The starting design is a 119-residue nanobody directed at a DUF6984 family protein from Flavobacteriaceae. All structures and binding outcomes here come from computational prediction, and none has been measured in an assay. Residues are numbered sequentially along each chain, not by an antibody scheme.

Target: MEAKRDLKIEEYQLLENMLKELKEYDFNLNELKVVDMLDGGMGSLYIVNALKTREERKMNKAIIEKQFYDVDDVPISVSINIDTDGNLFELDIWRVDFNPIINFPKYP

Starting design: EVQLQESGGGLVQAGGSLRLSCAASGRTDSIARYGWFRQAPGKEREFVAEIRVNTGSTYYADSVKGRFTISRDNAKNTVYLQMNSLKPEDTAVYYCAAGEKYGIGAVYWGQGTQVTVSS

The two are predicted to dock like this:
């Protein structure tokens, strides 16, 4: 598990733009801390919670999932997942052929 | 520490069907995606199909869309590839793959099962 850090600008923009599509969006993205996931170079992020450790949290569901394309036209799946308390849990990024992403997905 | 065992390969005439199975065992709780890949002699391994565990979303290579269907039986930890309208070009060793979300981000591979489509 990598050290926690602030969102990079492209990560913030991806999260913000995807969440804006939700009718019930009310998450505060300011001052979020994230951890790079060791998922084979996919770029996924764990989203830190002030009240619970990762081990205390359980994934509930993806609240939005979208398909993007890497520079070589391979699809990249991106979802935003919440935990069982309804808090942001993960930005889940997966290039469908199991290879590392080439470029971080950008919301069109 | 995840083991994958493919089965269901064989010889089939063009236009026929086969169903491949991939049984997953071990610590499968961290697996986020299962996929099928194939490798024909003298070619690089290519993506065929993928299924996402938590949403059931599926993805297919263009060359198999409409002919192949990936599915998963959650209770059995088994992934299937239904292959219809088989063509000689589909001849390859088919591999099951499992992608971990946590830990070291490992990808696990089965040993492969041969599919041969005769003209």
């Amino acid at each position: 598990m990598e050290a926690k850090r602030d969102l990079k600008i492209e990560e913030y923009q991806l999260l913000e733009n995807m969440l804006k599509e939700l009718k019930e969006y009310d998450f505060n993205l300011n001052e979020l801390k994230v951890v790079d996931m060791l998922d084979g170079g996919m770029g996924s992020l764990y989203i830190v919670n002030a009240l619970k450790t990762r081990e205390e949290r359980k994934m509930n569901k993806a609240i939005i999932e979208k398909q993007f394309y890497d520079v070589d036209d391979v699809p990249i799946s991106v979802s935003i997942n919440i935990d069982t308390d309804g808090n942001l849990f993960e930005l889940d990024i997966w290039r469908v052929d199991f290879n590392p992403i080439i470029n971080f997905p950008k919301y069109p | 520490e995840v083991q994958l065992q493919e089965s269901g390969g064989g010889l089939v005439q063009a236009g026929g069907s086969l169903r491949l199975s991939c049984a997953a065992s071990g610590r499968t709780d961290s697996i986020a995606r299962y996929g099928w890949f194939r490798q024909a002699p003298g070619k690089e391994r290519e993506f065929v199909a993928e299924i996402r565990v938590n949403t059931g979303s599926t993805y297919y290579a263009d060359s198999v869309k409409g002919r192949f269907t990936i599915s998963r039986d959650n209770a059995k930890n088994t992934v299937y590839l239904q292959m219809n309208s088989l063509k000689p070009e589909d001849t390859a060793v088919y591999y099951c793959a499992a992608g971990e979300k946590y830990g070291i981000g490992a990808v696990y591979w089965g040993q492969g099962t041969q599919v041969t489509v005769s003209s």

The nanobody sits across several target strands and their adjoining loops. Its R33, in CDR1, forms a salt bridge with target D92 and lies against target W94 and F98. In CDR2, R52 pairs with target E65 and D92, while Y59 hydrogen-bonds to target E65 and S77. Binder E50 and framework residues F37 and F47 cover the target loop from V96 to F98, whose F98 also meets A97 and V107 of CDR3. Further along CDR3, K101 and Y102 reach target M37 and E90.

Each trial is compared with the parent, the best design up to that point. Mutations always refer to the binder.

## Trial 1

With Y to N at position 102, the binder may well bind just as before, according to the prediction. The CDR3 tyrosine rests against target M37 and R54 and hydrogen-bonds to target E90. Asparagine gives these up but makes a backbone hydrogen bond with target L38, which may compensate. The parent is kept.

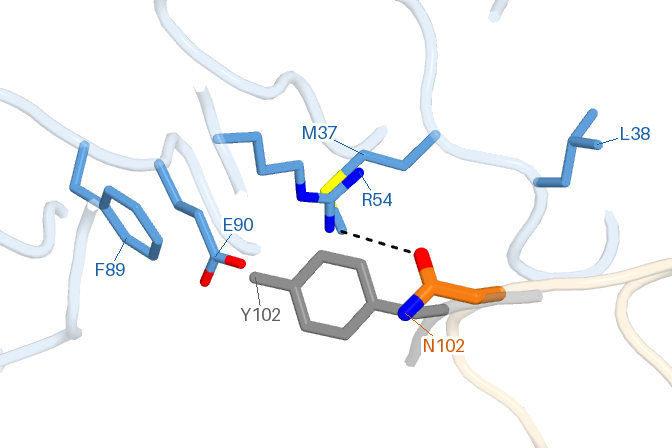
Y to N at position 102 beside target M37, L38, R54 and E90, with the old side chain gray, the new one orange and target residues blue. Dashes in these pictures mark polar contacts in a single prediction; the text goes by what most predictions agree on, which may be fewer bonds.

## Trial 2

The predicted verdict on G to A at position 99, G to I at position 103 and I to D at position 104 is reduced binding. In the parent these CDR3 residues only graze the target, the first at W94 and F98 and the others at L38. The variant cannot be placed reliably, and no single mutation can be blamed.

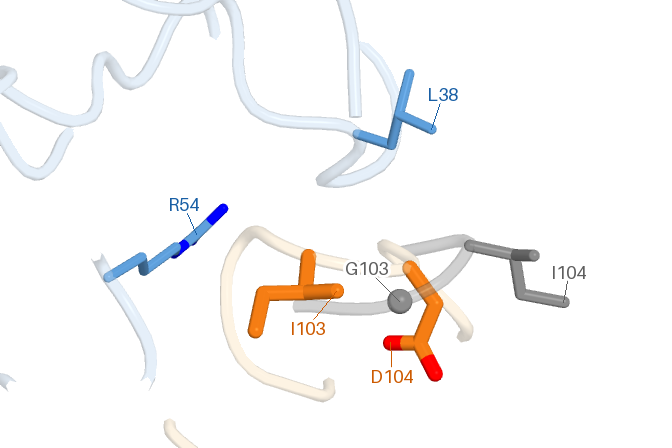
G to I at position 103 and I to D at position 104 near target L38 and R54, with the variant laid onto the parent's pose.

## Trial 3

For Y to F at position 34, G to I at position 35 and G to Y at position 105, the computed outcome for engagement of the target is a large loss. The CDR1 pair lies at the edge of target F98, and binder G105 makes a backbone hydrogen bond with target L38. Bulky replacements for the glycines may crowd the interface or distort the binder, but there is no dependable pose to check.

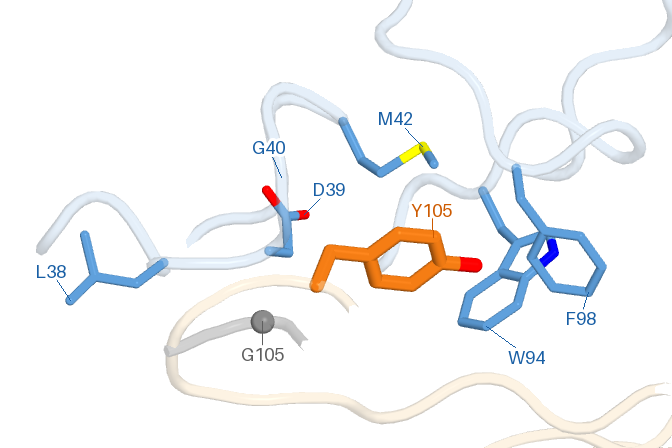
G to Y at position 105, with target L38, D39, W94 and F98.

## Trial 4

For G to V at position 103, predicted binding moves neither up nor down appreciably. Like glycine, valine only brushes target L38, so its added hydrophobic surface finds little use. Binder Y102 gains a backbone hydrogen bond with that leucine, while binder A97 loses its packing against target F98. The parent stays.

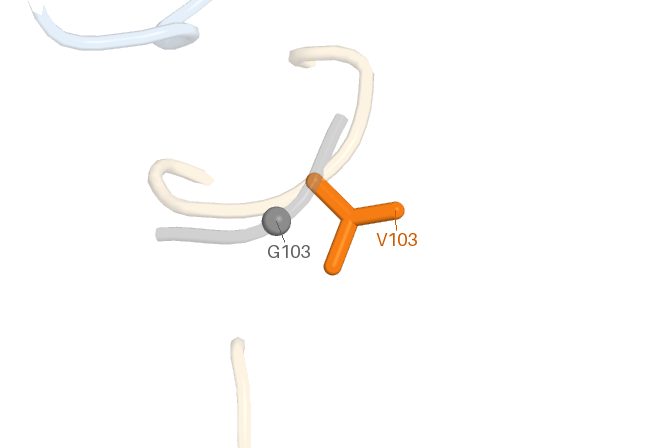
G to V at position 103, with no target residue close enough to draw.

## Trial 5

Introducing R to H at position 33, A to V at position 97 and K to Y at position 101 leaves predicted affinity about the same. Histidine keeps contact with target W94 but loses D92 and F98, and valine meets target F98 as alanine does. Tyrosine trades lysine's contacts with target M37 and E90 for packing against target M59. The contacts do not explain why shedding salt bridges costs so little. None of these mutations is kept.

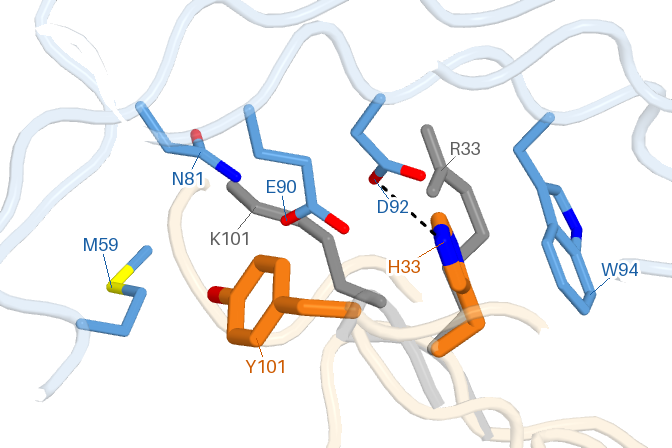
K to Y at position 101 and R to H at position 33 near target M59, E90, D92 and W94, with the old binder laid onto the new pose.

## Trial 6

With Y to L at position 102, the binder is expected to bind less avidly. Leucine cannot replace tyrosine's hydrogen bond to target E90, and its placement is uncertain. Asparagine also loses that bond without penalty, so the difference may be that a polar residue suits these charged surroundings better than a purely hydrophobic one.

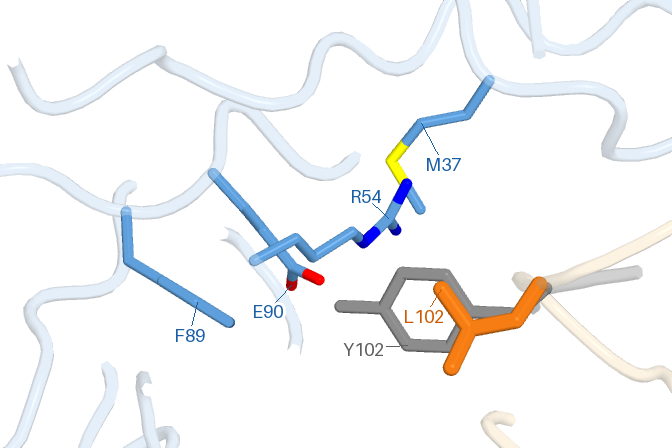
Y to L at position 102, with target M37, R54, F89 and E90.

## Trial 7

The modelled verdict on A to L at position 97 is reduced binding. Alanine, at the base of CDR3, sits against target F98, and the leucine variant has no reliable pose. Since valine is tolerated as part of trial 5, the space may accept a little more bulk but not leucine's longer reach.

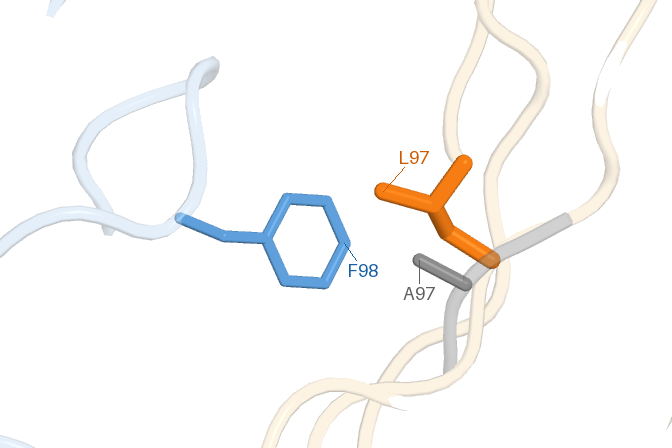
A to L at position 97 beside target F98.

## Trial 8

The predicted outcome of R to V at position 33, I to L at position 104 and G to D at position 105 is a loss of engagement. Valine cannot form arginine's salt bridge with target D92. The other mutations alter the CDR3 stretch beside target L38, including the glycine that bonds to its backbone. The variant's position is unresolved, and the effects cannot be separated.

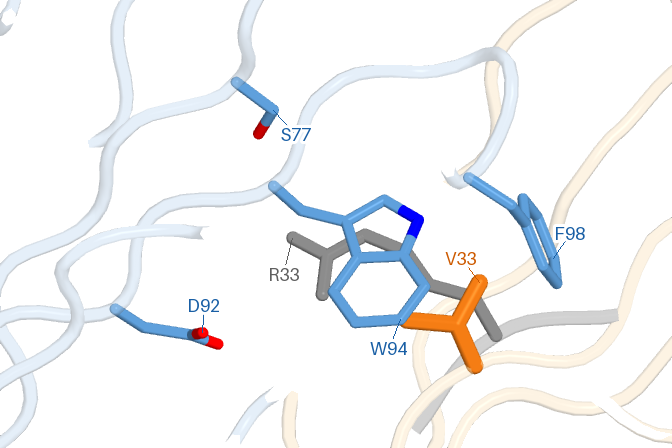
R to V at position 33, with target S77, D92, W94 and F98.

## Trial 9

For A to S at position 32, R to K at position 52 and G to A at position 99, the direction of predicted binding is upward. Position 32, in CDR1, has no steady target contact before or after. Lysine keeps arginine's salt bridges with target E65 and D92 and its hydrogen bond to S79, but not the one to S77. Alanine packs against target W94 and F98, which glycine only skims. Binder K101 also shifts from target E90 to D39 and S44.

A methyl group filling space beside aromatic rings is a plausible benefit, though no mutation is isolated. All three carry into the new parent.

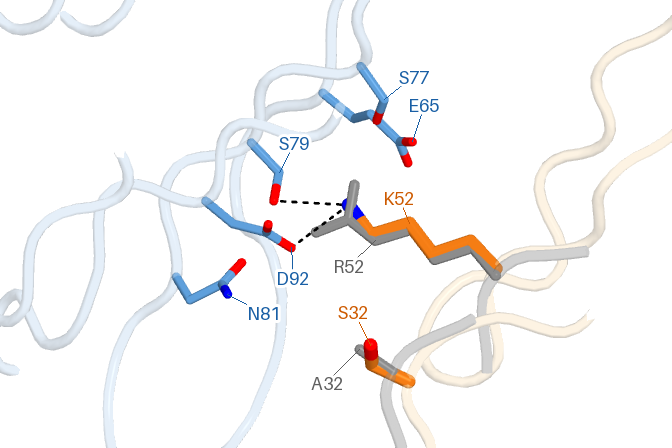
R to K at position 52 and A to S at position 32, with target E65, S77, S79 and D92.

## Trial 10

Introducing R to V at position 33, A to F at position 99 and K to N at position 101 sharply decreases predicted affinity. The mutations remove positive charges that pair with target D92 and D39, and put a large ring where a methyl group meets target W94 and F98. Either lost charge or crowding could matter, and no trustworthy pose emerges.

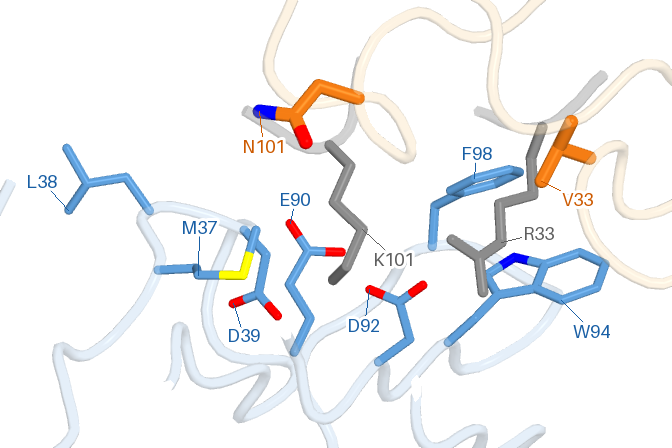
K to N at position 101 and R to V at position 33, with target M37, D39, D92, W94 and F98.

## Trial 11

With S to L at position 57, A to V at position 97 and G to S at position 105, the binder is predicted to bind far less avidly. Leucine lacks the hydroxyl that CDR2 serine offers target E65. Valine adds bulk beside target F98, and the new serine restricts a flexible backbone near target L38 and D39. The variant cannot be positioned with confidence, so the cause stays open.

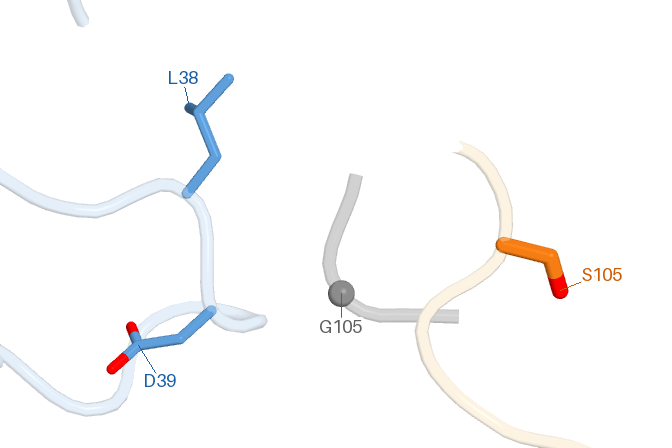
G to S at position 105 near target L38 and D39, with the variant laid onto the parent's pose.

## Trial 12

The computed verdict on R to K at position 33 is greatly reduced binding. Arginine pairs with target D92 while lying against W94 and F98, whereas the lysine variant has no settled pose. Positive charge alone appears insufficient. Arginine's flat guanidinium group may be better suited to meeting an acid and aromatic rings together.

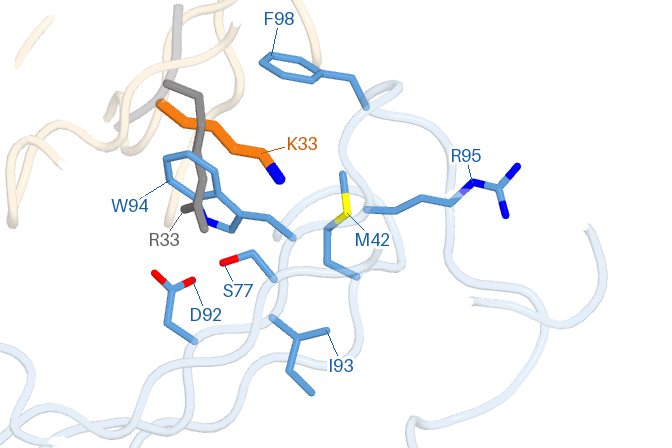
R to K at position 33, with target D92, W94, R95 and F98.

## Trial 13

The predicted outcome of E to D at position 100 is improved engagement of the target. Glutamate barely reaches target W94, and the shorter aspartate makes no steady contact. The gains are next door, where binder K101 recovers its salt bridge with target E90 and binder Y102 settles against target M59. The effect may therefore come through the shape of CDR3. This variant becomes the parent.

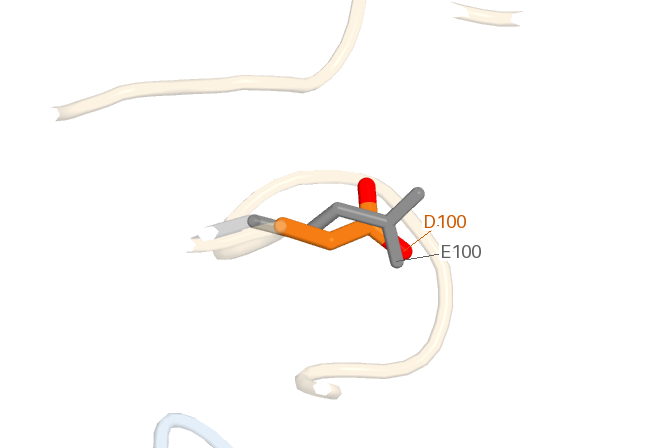
E to D at position 100, with no target residue close enough to draw.

## Trial 14

For N to E at position 54, predicted binding moves steeply downward. The CDR2 asparagine sits lightly by target M59 and N81. Glutamate packs against that methionine, but binder Y102 loses it, and binder T55 loses its hydrogen bond and packing with target E65. An added negative charge near target E90 may unsettle these neighbors.

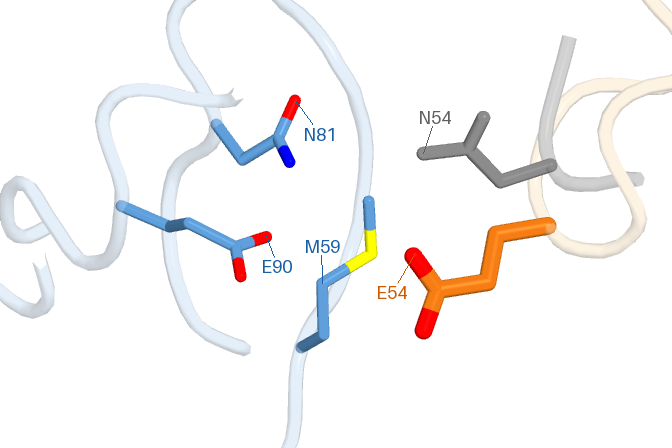
N to E at position 54, with target M59, N81 and E90.

## Trial 15

Introducing G to Y at position 35 greatly decreases predicted affinity. Glycine only just meets target F98, and the tyrosine variant cannot be placed reliably. Isoleucine here is also part of a large loss in trial 3, which suggests that the missing side chain leaves room for the target's ring.

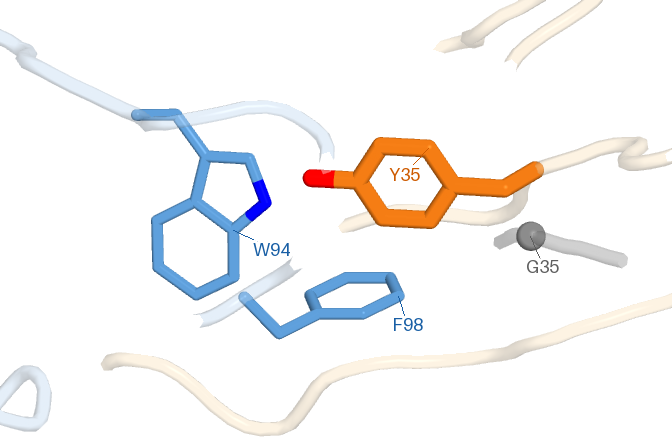
G to Y at position 35 beside target W94 and F98.

## Trial 16

With R to G at position 33, T to A at position 55 and Y to H at position 102, the binder is expected to bind much less avidly. Glycine gives up the salt bridge with target D92 and most contact with W94 and F98. Alanine loses threonine's hydrogen bond to target E65. Histidine still bonds to target E90 and touches M37, but leaves M59. Binder K52 and K101 also lose their links to target S79 and E90, respectively. This thinner polar network probably outweighs some new packing against target W94 and M59.

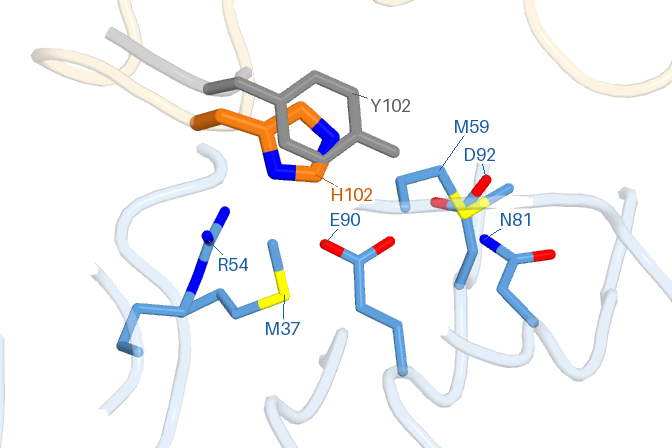
Y to H at position 102, with target M37, R54, M59 and E90.

## Trial 17

The predicted verdict on R to P at position 33, Y to R at position 59 and Y to W at position 102 is much weaker binding. Proline cannot pair with target D92. The tyrosine at 59 hydrogen-bonds to target E65 and S77 and packs against Q67 and V96, while the one at 102 hydrogen-bonds to target E90. With all these disturbed and no credible pose, the loss cannot be apportioned.

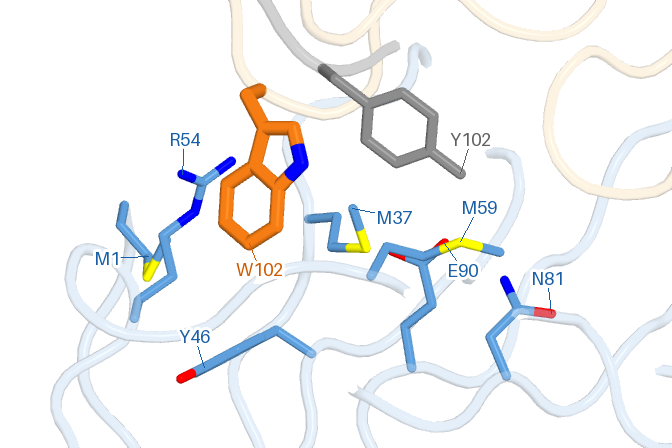
Y to W at position 102, with target M37, R54, M59 and E90.

## Trial 18

The modelled outcome of R to V at position 33, this time alone, is a loss of engagement. Valine preserves packing against target W94 and F98 but drops the D92 salt bridge. Binder K52 and T55 also lose their hydrogen bonds to target S79 and E65. Valine is less damaging than lysine in trial 12, against an earlier parent, so fit against the rings may matter alongside charge.

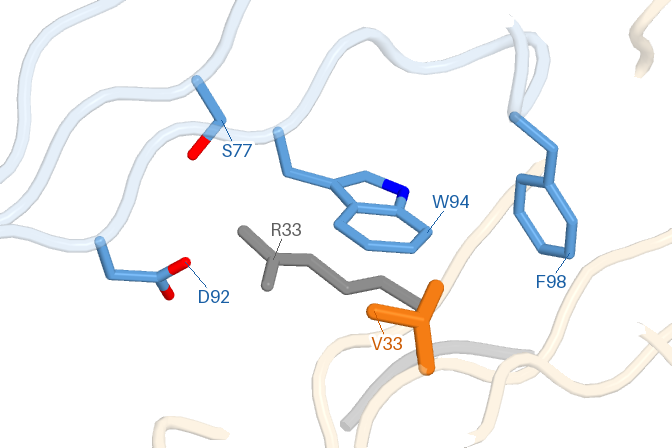
R to V at position 33, with target S77, D92, W94 and F98.

## Trial 19

For I to D at position 104, the direction of predicted binding is upward. Neither residue holds a steady target contact, so the contacts do not explain the gain. Aspartate may suit an exposed CDR3 position better than isoleucine. The same mutation belongs to the losing set in trial 2, showing that a combined result need not hold for each member. It is carried forward.

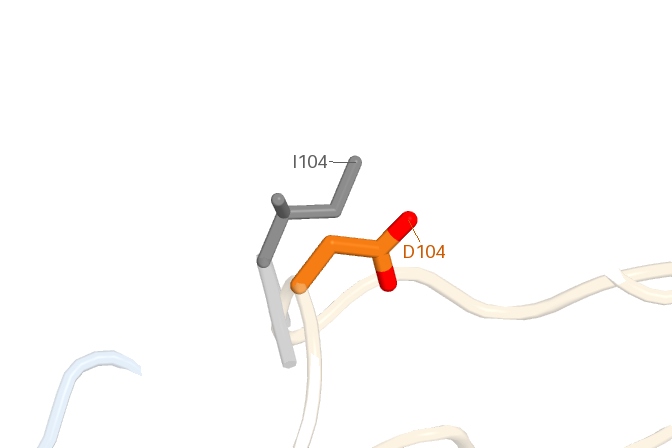
I to D at position 104, with no target residue close enough to draw.

## The final design

The best design is that of trial 19, with a confidently modelled interface and far better predicted binding than the start. It carries A to S at position 32, R to K at position 52, G to A at position 99, E to D at position 100 and I to D at position 104.

Final design: EVQLQESGGGLVQAGGSLRLSCAASGRTDSISRYGWFRQAPGKEREFVAEIKVNTGSTYYADSVKGRFTISRDNAKNTVYLQMNSLKPEDTAVYYCAAADKYGDGAVYWGQGTQVTVSS

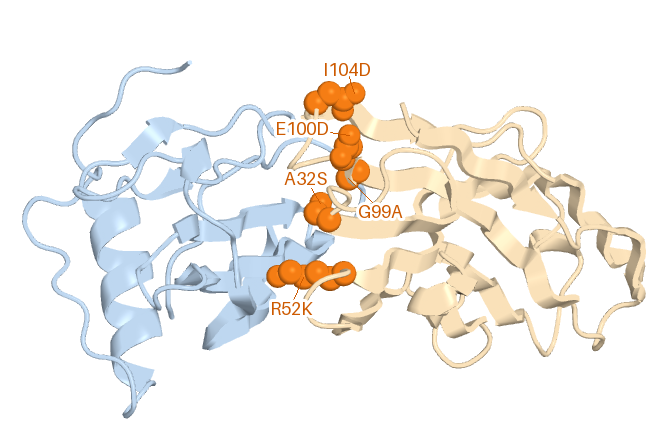
The whole final complex, with the target pale blue, the binder pale orange and side chains that differ from the start as orange spheres.

## What the target wants

The predictions favor a close fit around target W94 and the V96 to F98 loop. Binder R33, F37, F47, E50 and V107 supply this, together with small residues: glycine at 35 and alanine at 97 and 99. Arginine is the best-supported choice at 33, where it also pairs with target D92, although histidine is tolerated in one combination.

On the acidic surface of target D39, E65, E90 and D92, the predictions favor positive charges and hydrogen-bond donors. Binder K52 and K101 provide salt bridges, and T55, S57, Y59 and Y102 provide hydroxyl groups. Position 102 also accepts asparagine in the starting design. Aspartate is favored at binder positions 100 and 104, which make no steady target contact.

The changes to avoid in the binder, by these predictions, are bulk at 35, lysine or valine at 33, glutamate at 54, and leucine at 97 or 102. Replacing G105 also calls for caution, though it is only tested alongside other mutations.